# Changing an antibody Fv at its interface with Hfq

The binder covered a surface of the RNA-binding protein Hfq, from the Terrabacteria group, that ran from the end of a helix across neighbouring strands and onto two arginine-bearing loop segments. Every structure and binding outcome described here came from modelling the complex, and none was measured.

Target sequence: MSRMGINIQETFLNLCRREQTRCIVYLVNGVQLRGVITGFDNFTILLEDENRQQIVYKHAVTTVQPMRRLPDVFTSDEEGAAPRSAEPLETALERE

Starting Fv: VH: EVQLVESGGGLVQPKGSLKLSCAASGFTSSLFWKNWVRQAPGKGLEWVARIDNALDNYVTYYADSVKDRFTISRDDSQSMLYLQMNNLKTEDTAMYYCVRNYFIYWGQGTSVTVSS VL: DIQMTQSPASLSASVGETVTITCRASGNIKSYLAWFQQKQGKSPQLLVYNSNILEDGVPSRFSGSGSGTQYSLKINSLQPEDFGSYYCQHDYGIPYTFGGGTKLEIK

Residues marked HC or LC belong to the binder's heavy or light chain, each numbered sequentially; unmarked residues belong to Hfq. Each step was built on, and compared with, the best design so far, called the reference.

## Step 1: HC W33→I

HC W33, in CDR-H1, lay against Q20, hydrogen-bonded to it through its main chain, and also bonded to the R18 backbone. The change was predicted to destabilize the complex severely and was discarded. No reliable pose emerged. Isoleucine lacks both the broad ring and the indole NH, which may explain the loss.

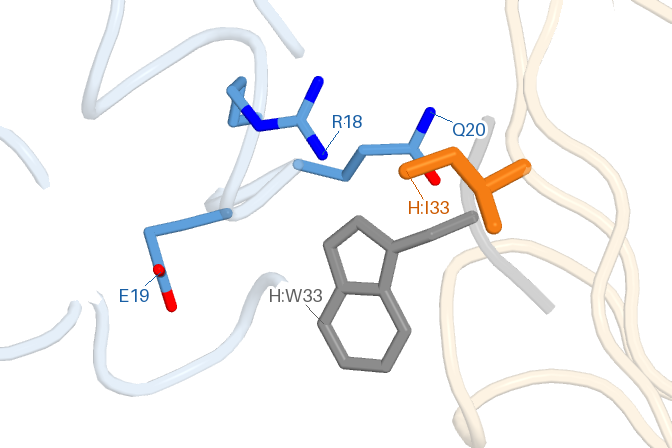
HC W33→I beside R18, E19 and Q20, with the old side chain gray, the new one orange and target residues blue. Here and below, any dashes link polar atoms that lie close in one sampled model; a bond that most other predictions lack is treated as absent in the text.

## Step 2: HC F32→L, HC I104→S, LC Y49→F and LC Y92→L

HC F32 rested on Q20, V36, T38 and E48, while HC I104 grazed R22. LC Y49 leaned on R68, and LC Y92 met A86 and made a main-chain hydrogen bond to R84. Against the reference, predicted binding was judged far worse, and the set was dropped. The model could not place this variant confidently, and no single change could be blamed.

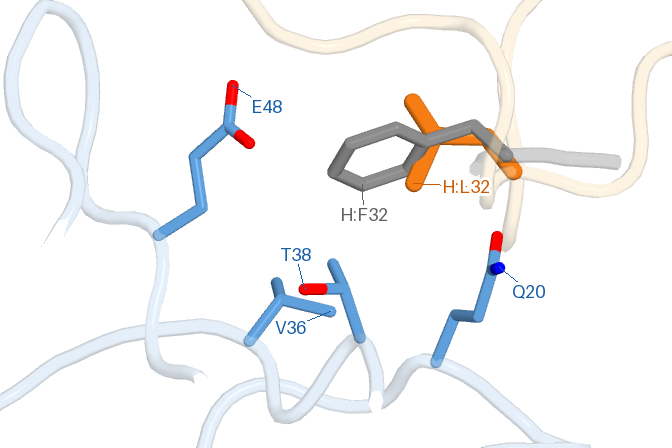
HC F32→L near Q20, V36, T38 and E48, with the variant laid onto the earlier pose.

## Step 3: HC F32→W

This change enlarged the CDR-H1 ring that covered Q20, V36, T38 and E48. Predicted binding suffered greatly, so phenylalanine stayed. The pose became uncertain, perhaps because the bulkier indole fitted this patch less well.

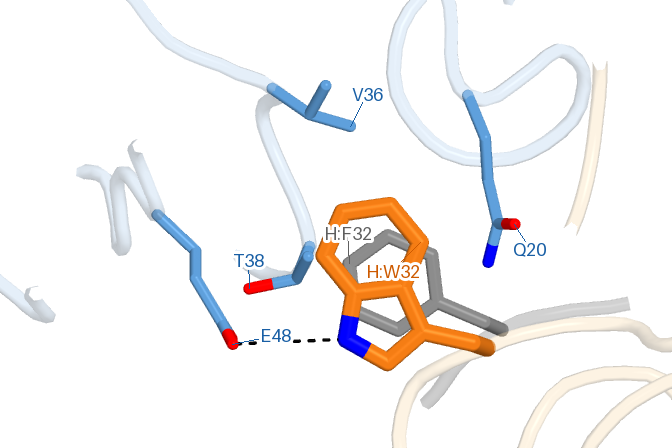
HC F32→W with Q20, V36, T38 and E48.

## Step 4: HC L55→S

HC L55, in CDR-H2, lay against R17. With serine in place, binding was expected to be reduced, and the reference stood. No dependable pose was found. Arginine has a hydrocarbon stem that leucine can cover, and serine was probably too short and polar to do so.

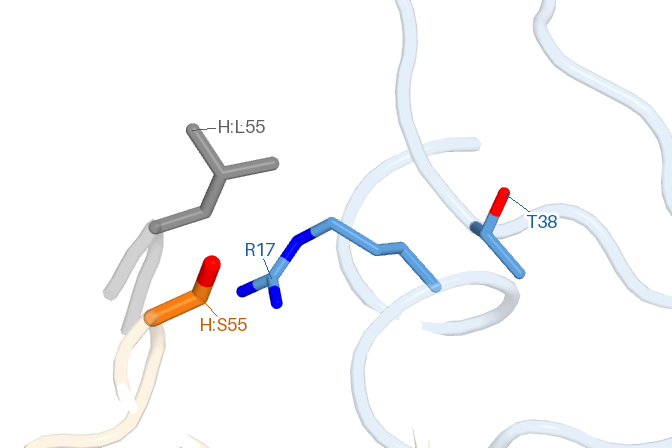
HC L55→S with R17 and T38.

## Step 5: HC G26→T

HC G26, in CDR-H1, only brushed E50 and N51. The change was computed to destabilize the complex greatly and was rejected. The binder had no clear placement, which such faint contacts did not explain. Glycine may have allowed a backbone shape unfavorable for branched threonine.

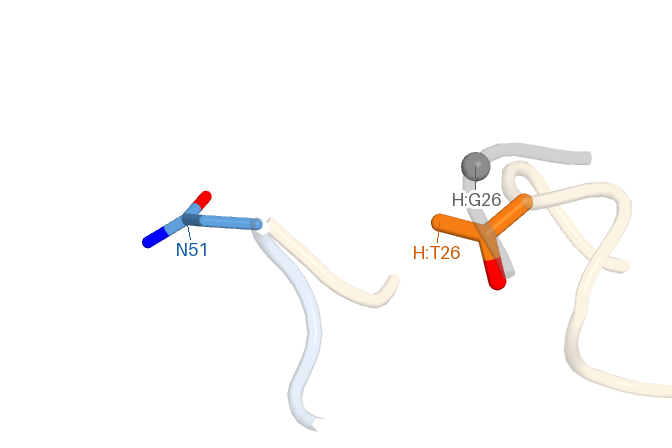
HC G26→T near N51.

## Step 6: HC G26→S, HC D56→Q, HC Y102→R and LC D91→W

HC G26 skirted E50 and N51. HC D56 formed a salt bridge with R17 and touched R18, HC Y102 hydrogen-bonded to E19 and lay against E19 and R68, and LC D91 paired with R68. Modelled binding was judged far worse, and nothing was kept. The pose was unresolved. Removing two acids and adding a base plausibly clashed with this arginine-rich surface, although the individual effects were inseparable.

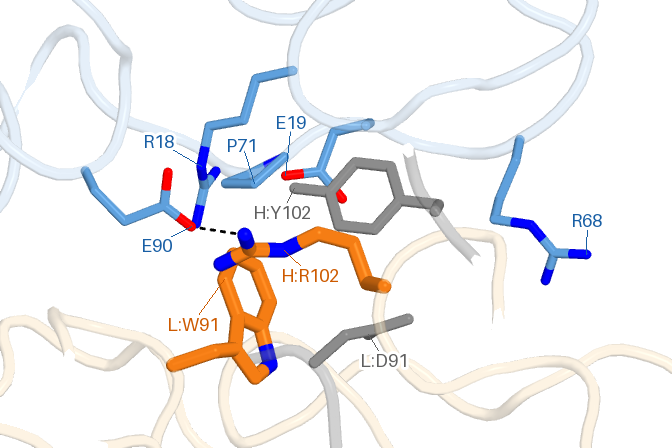
HC Y102→R and LC D91→W with R18, E19, R68, P71 and E90.

## Step 7: HC N53→T, LC G27→T, LC K30→Y and LC I94→L

Three of these residues made only glancing contact: HC N53 with R17 and Q20, LC G27 with P88, and LC K30 with R69. LC I94 sat on P83 and shared backbone hydrogen bonds with R84 and A86. Predicted binding improved, and this variant became the reference.

LC Y30 now lay against E87 and P88, while LC L94 kept the P83 contact without the backbone bonds. HC T53 grazed Q20, and LC T27 had no lasting contact. Elsewhere, R68 gained contacts with LC Y32 and LC D91 but lost LC Y49. Replacing a lysine near R69 with a ring may have eased repulsion and added packing, but the credit belonged to the set.

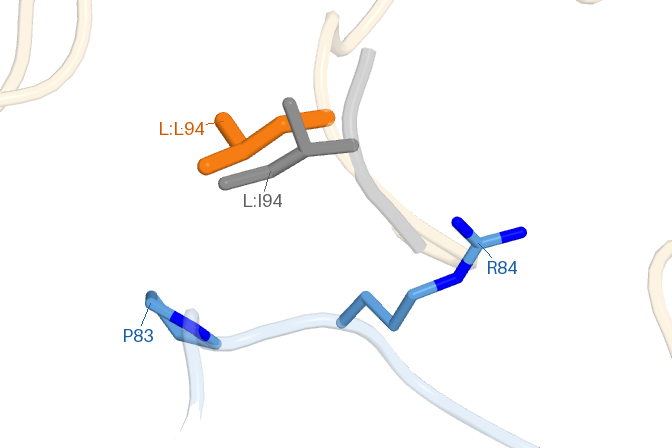
LC I94→L beside P83 and R84.

## Step 8: HC N101→S

HC N101, in CDR-H3, pressed against Q20 and hydrogen-bonded to its backbone. With serine, binding was expected to be enhanced, and the change was carried forward. HC S101 hydrogen-bonded to Q20 as well; LC Y32 gained contact with R84, and HC Y61 left A82. A smaller polar group probably fitted more easily beside the glutamine.

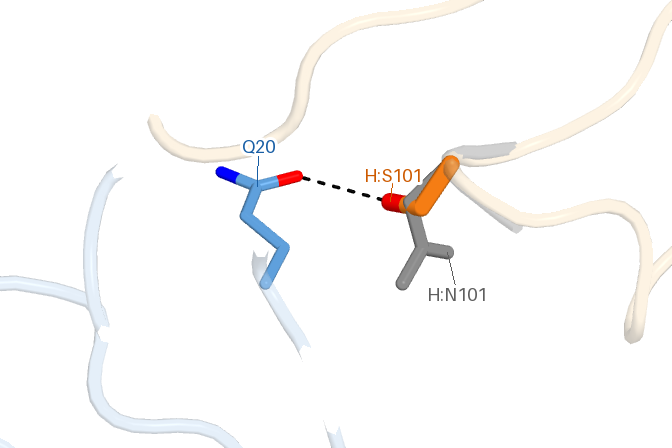
HC N101→S beside Q20.

## Step 9: HC F32→W

Tryptophan was tried again on the updated reference, where HC F32 still covered Q20, V36, T38 and E48. It was predicted to destabilize the complex and was not retained. This time the ring kept all four partners and added a hydrogen bond to E48, while LC Y32 lost R84. The contacts did not clearly explain the decline, but both attempts suggested that phenylalanine's size suited the site better.

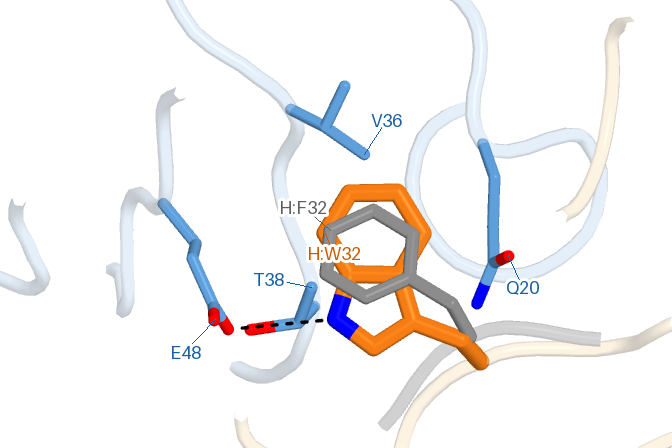
HC F32→W among Q20, V36, T38 and E48.

## Step 10: HC T28→R, HC D56→W, LC D91→Q and LC G93→V

HC T28 hydrogen-bonded to E48 and Q53. HC D56 formed salt bridges with R17 and R18, LC D91 formed one with R68, and LC G93 skimmed R84, S85 and A86. Computed binding was judged far worse than the reference, which remained. No trustworthy pose resulted. As in step 6, both acids had been removed, a plausible cause that was never tested alone.

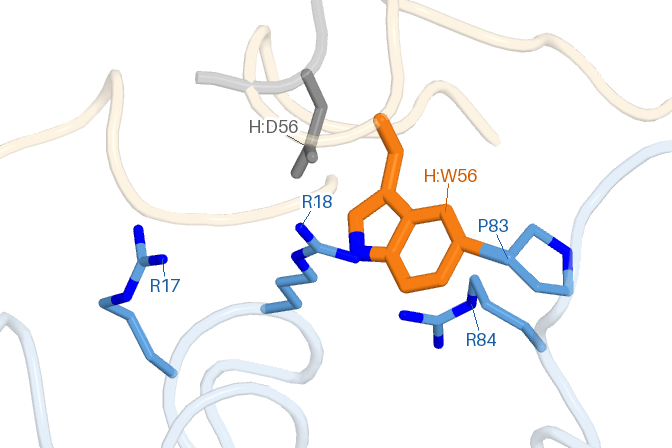
HC D56→W with R17, R18, P83 and R84.

## Step 11: HC T28→F

HC T28, in CDR-H1, bonded to E48 through both backbone and side chain, and also to Q53. Predicted binding suffered heavily, and threonine was kept. Phenylalanine rested on Q53 but made none of those bonds, and LC Y32 lost R84. Nonpolar packing apparently could not replace a small hydroxyl group on this polar strand surface.

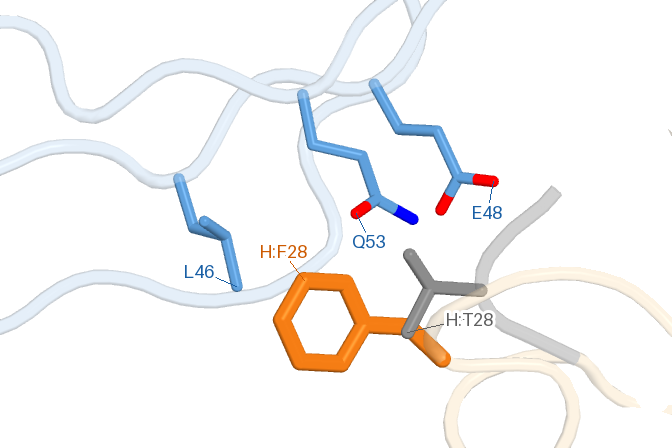
HC T28→F with L46, E48 and Q53.

## Step 12: LC S31→D

LC S31, in CDR-L1, had no persistent contact with Hfq. With aspartate, binding was expected to be roughly maintained, and the reference was left as it was. The new residue found no partner either, suggesting that negative charge offered little without an arginine in reach.

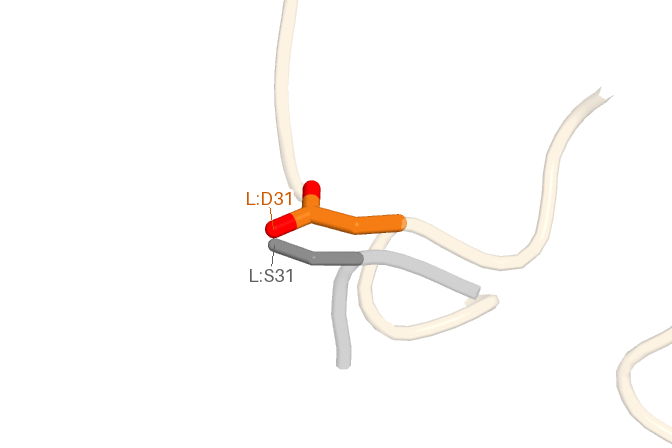
LC S31→D, with no target residue close enough to draw.

## Step 13: HC F27→L, HC L31→M, HC S101→N and LC Y96→F

HC F27 grazed E48, and LC Y96 grazed P83. HC L31 lay on T38 with a main-chain hydrogen bond to Q20, and HC S101 also bonded to Q20. The set was predicted to destabilize the complex and was discarded.

The pose shifted. HC M31 preserved leucine's contacts and HC L27 brushed N51 and R52, but HC N101 and LC F96 had no stable partners. HC T28 lost its Q53 bond and its backbone bond to E48. Those losses may have outweighed new contacts, such as LC Y49 with R22. Undoing step 8 possibly contributed too.

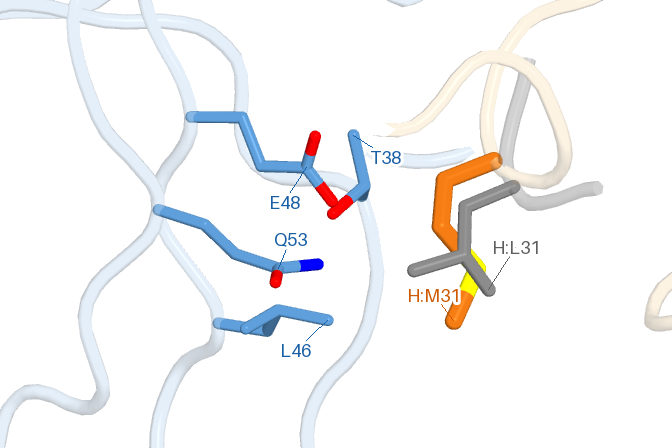
HC L31→M with T38, L46, E48 and Q53, the old binder laid onto the new pose.

## Step 14: HC L31→D

Here HC L31, lying on T38 and bonded to Q20 through its backbone, was changed alone. Modelled binding was judged far worse, so leucine remained. The binder could not be positioned with confidence. Unlike leucine or methionine, aspartate offers little nonpolar surface for T38, and nearby E48 may have repelled it.

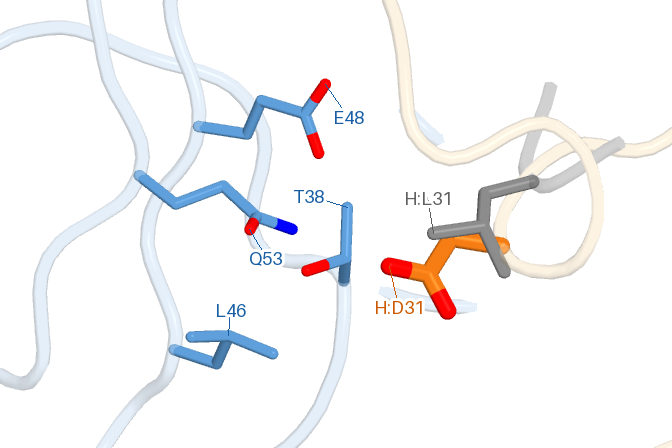
HC L31→D with T38, L46, E48 and Q53.

## Step 15: HC D52→I

HC D52, in CDR-H2, made only light contact with R18. Predicted binding suffered severely, and the change was rejected. No convincing pose remained. The acid may have mattered more than its contact implied, by attracting R18 or supporting the loop's shape.

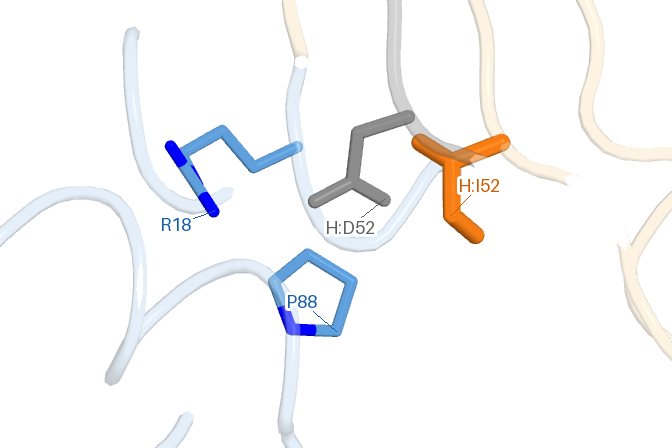
HC D52→I with R18 and P88.

## Step 16: HC Y102→L

HC Y102, in CDR-H3, hydrogen-bonded to E19 and lay against E19 and R68. With leucine, binding was expected to be enhanced, and the variant became the reference. HC L102 gave up E19 and nestled against T21 and R68. New packing also appeared between HC S101 and Q20, LC Y49 and R22, and LC N50 and R68. The smaller side chain probably let its neighbours settle closer, repaying the lost hydrogen bond.

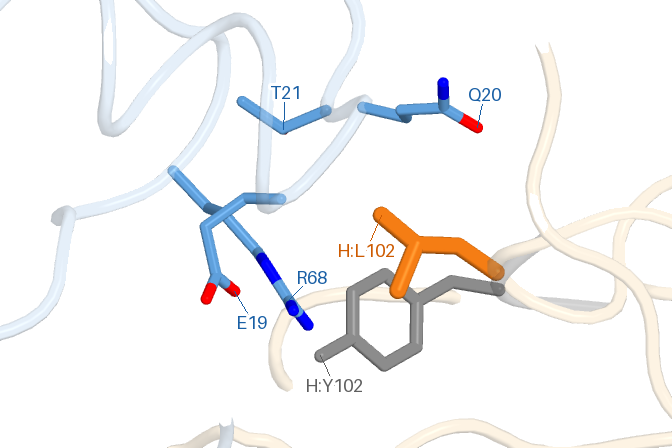
HC Y102→L with E19, Q20, T21 and R68.

## The resulting design

The best design carried HC N53→T, HC N101→S, HC Y102→L, LC G27→T, LC K30→Y and LC I94→L. Its predicted binding was far better than that of the start, and its interface was modelled with confidence.

Final Fv: VH: EVQLVESGGGLVQPKGSLKLSCAASGFTSSLFWKNWVRQAPGKGLEWVARIDTALDNYVTYYADSVKDRFTISRDDSQSMLYLQMNNLKTEDTAMYYCVRSLFIYWGQGTSVTVSS VL: DIQMTQSPASLSASVGETVTITCRASTNIYSYLAWFQQKQGKSPQLLVYNSNILEDGVPSRFSGSGSGTQYSLKINSLQPEDFGSYYCQHDYGLPYTFGGGTKLEIK

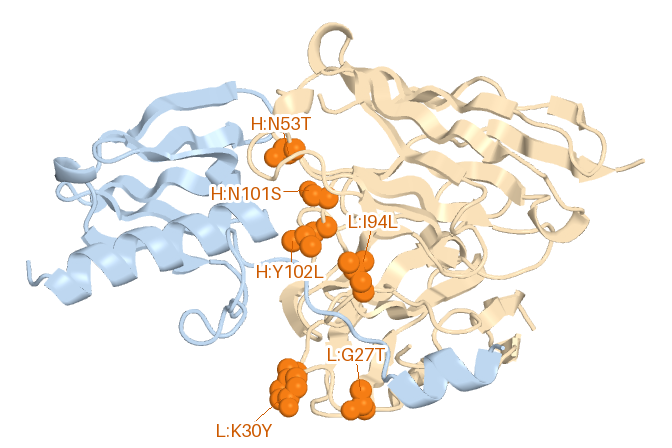
The final complex, with Hfq pale blue, the binder pale orange and side chains that differ from the start as orange spheres.

## What Hfq asks of a binder

The predictions favored a close fit around Q20 and the adjoining strands: a small hydrogen-bonding residue at HC T28, a nonpolar one at HC L31, and the original rings at HC F32 and HC W33. In CDR-H3 they favored compact side chains, polar at HC S101 and aliphatic at HC L102.

The arginines were met by acids and nonpolar cover. In the final model, HC D52 paired with R18, HC D56 with R17 and R18, LC E55 with R22, and LC D91 with R68, while HC L55 lay on R17. Of these acids, only HC D52 was tested alone. LC Y92 and LC L94 held the P83–A86 segment by packing and backbone hydrogen bonds, which LC L94 had regained.

The predictions argued against replacing HC G26, adding bulk at HC T28 or HC F32, shrinking HC W33 or HC L55, placing an acid at HC L31, and removing acids that faced arginines.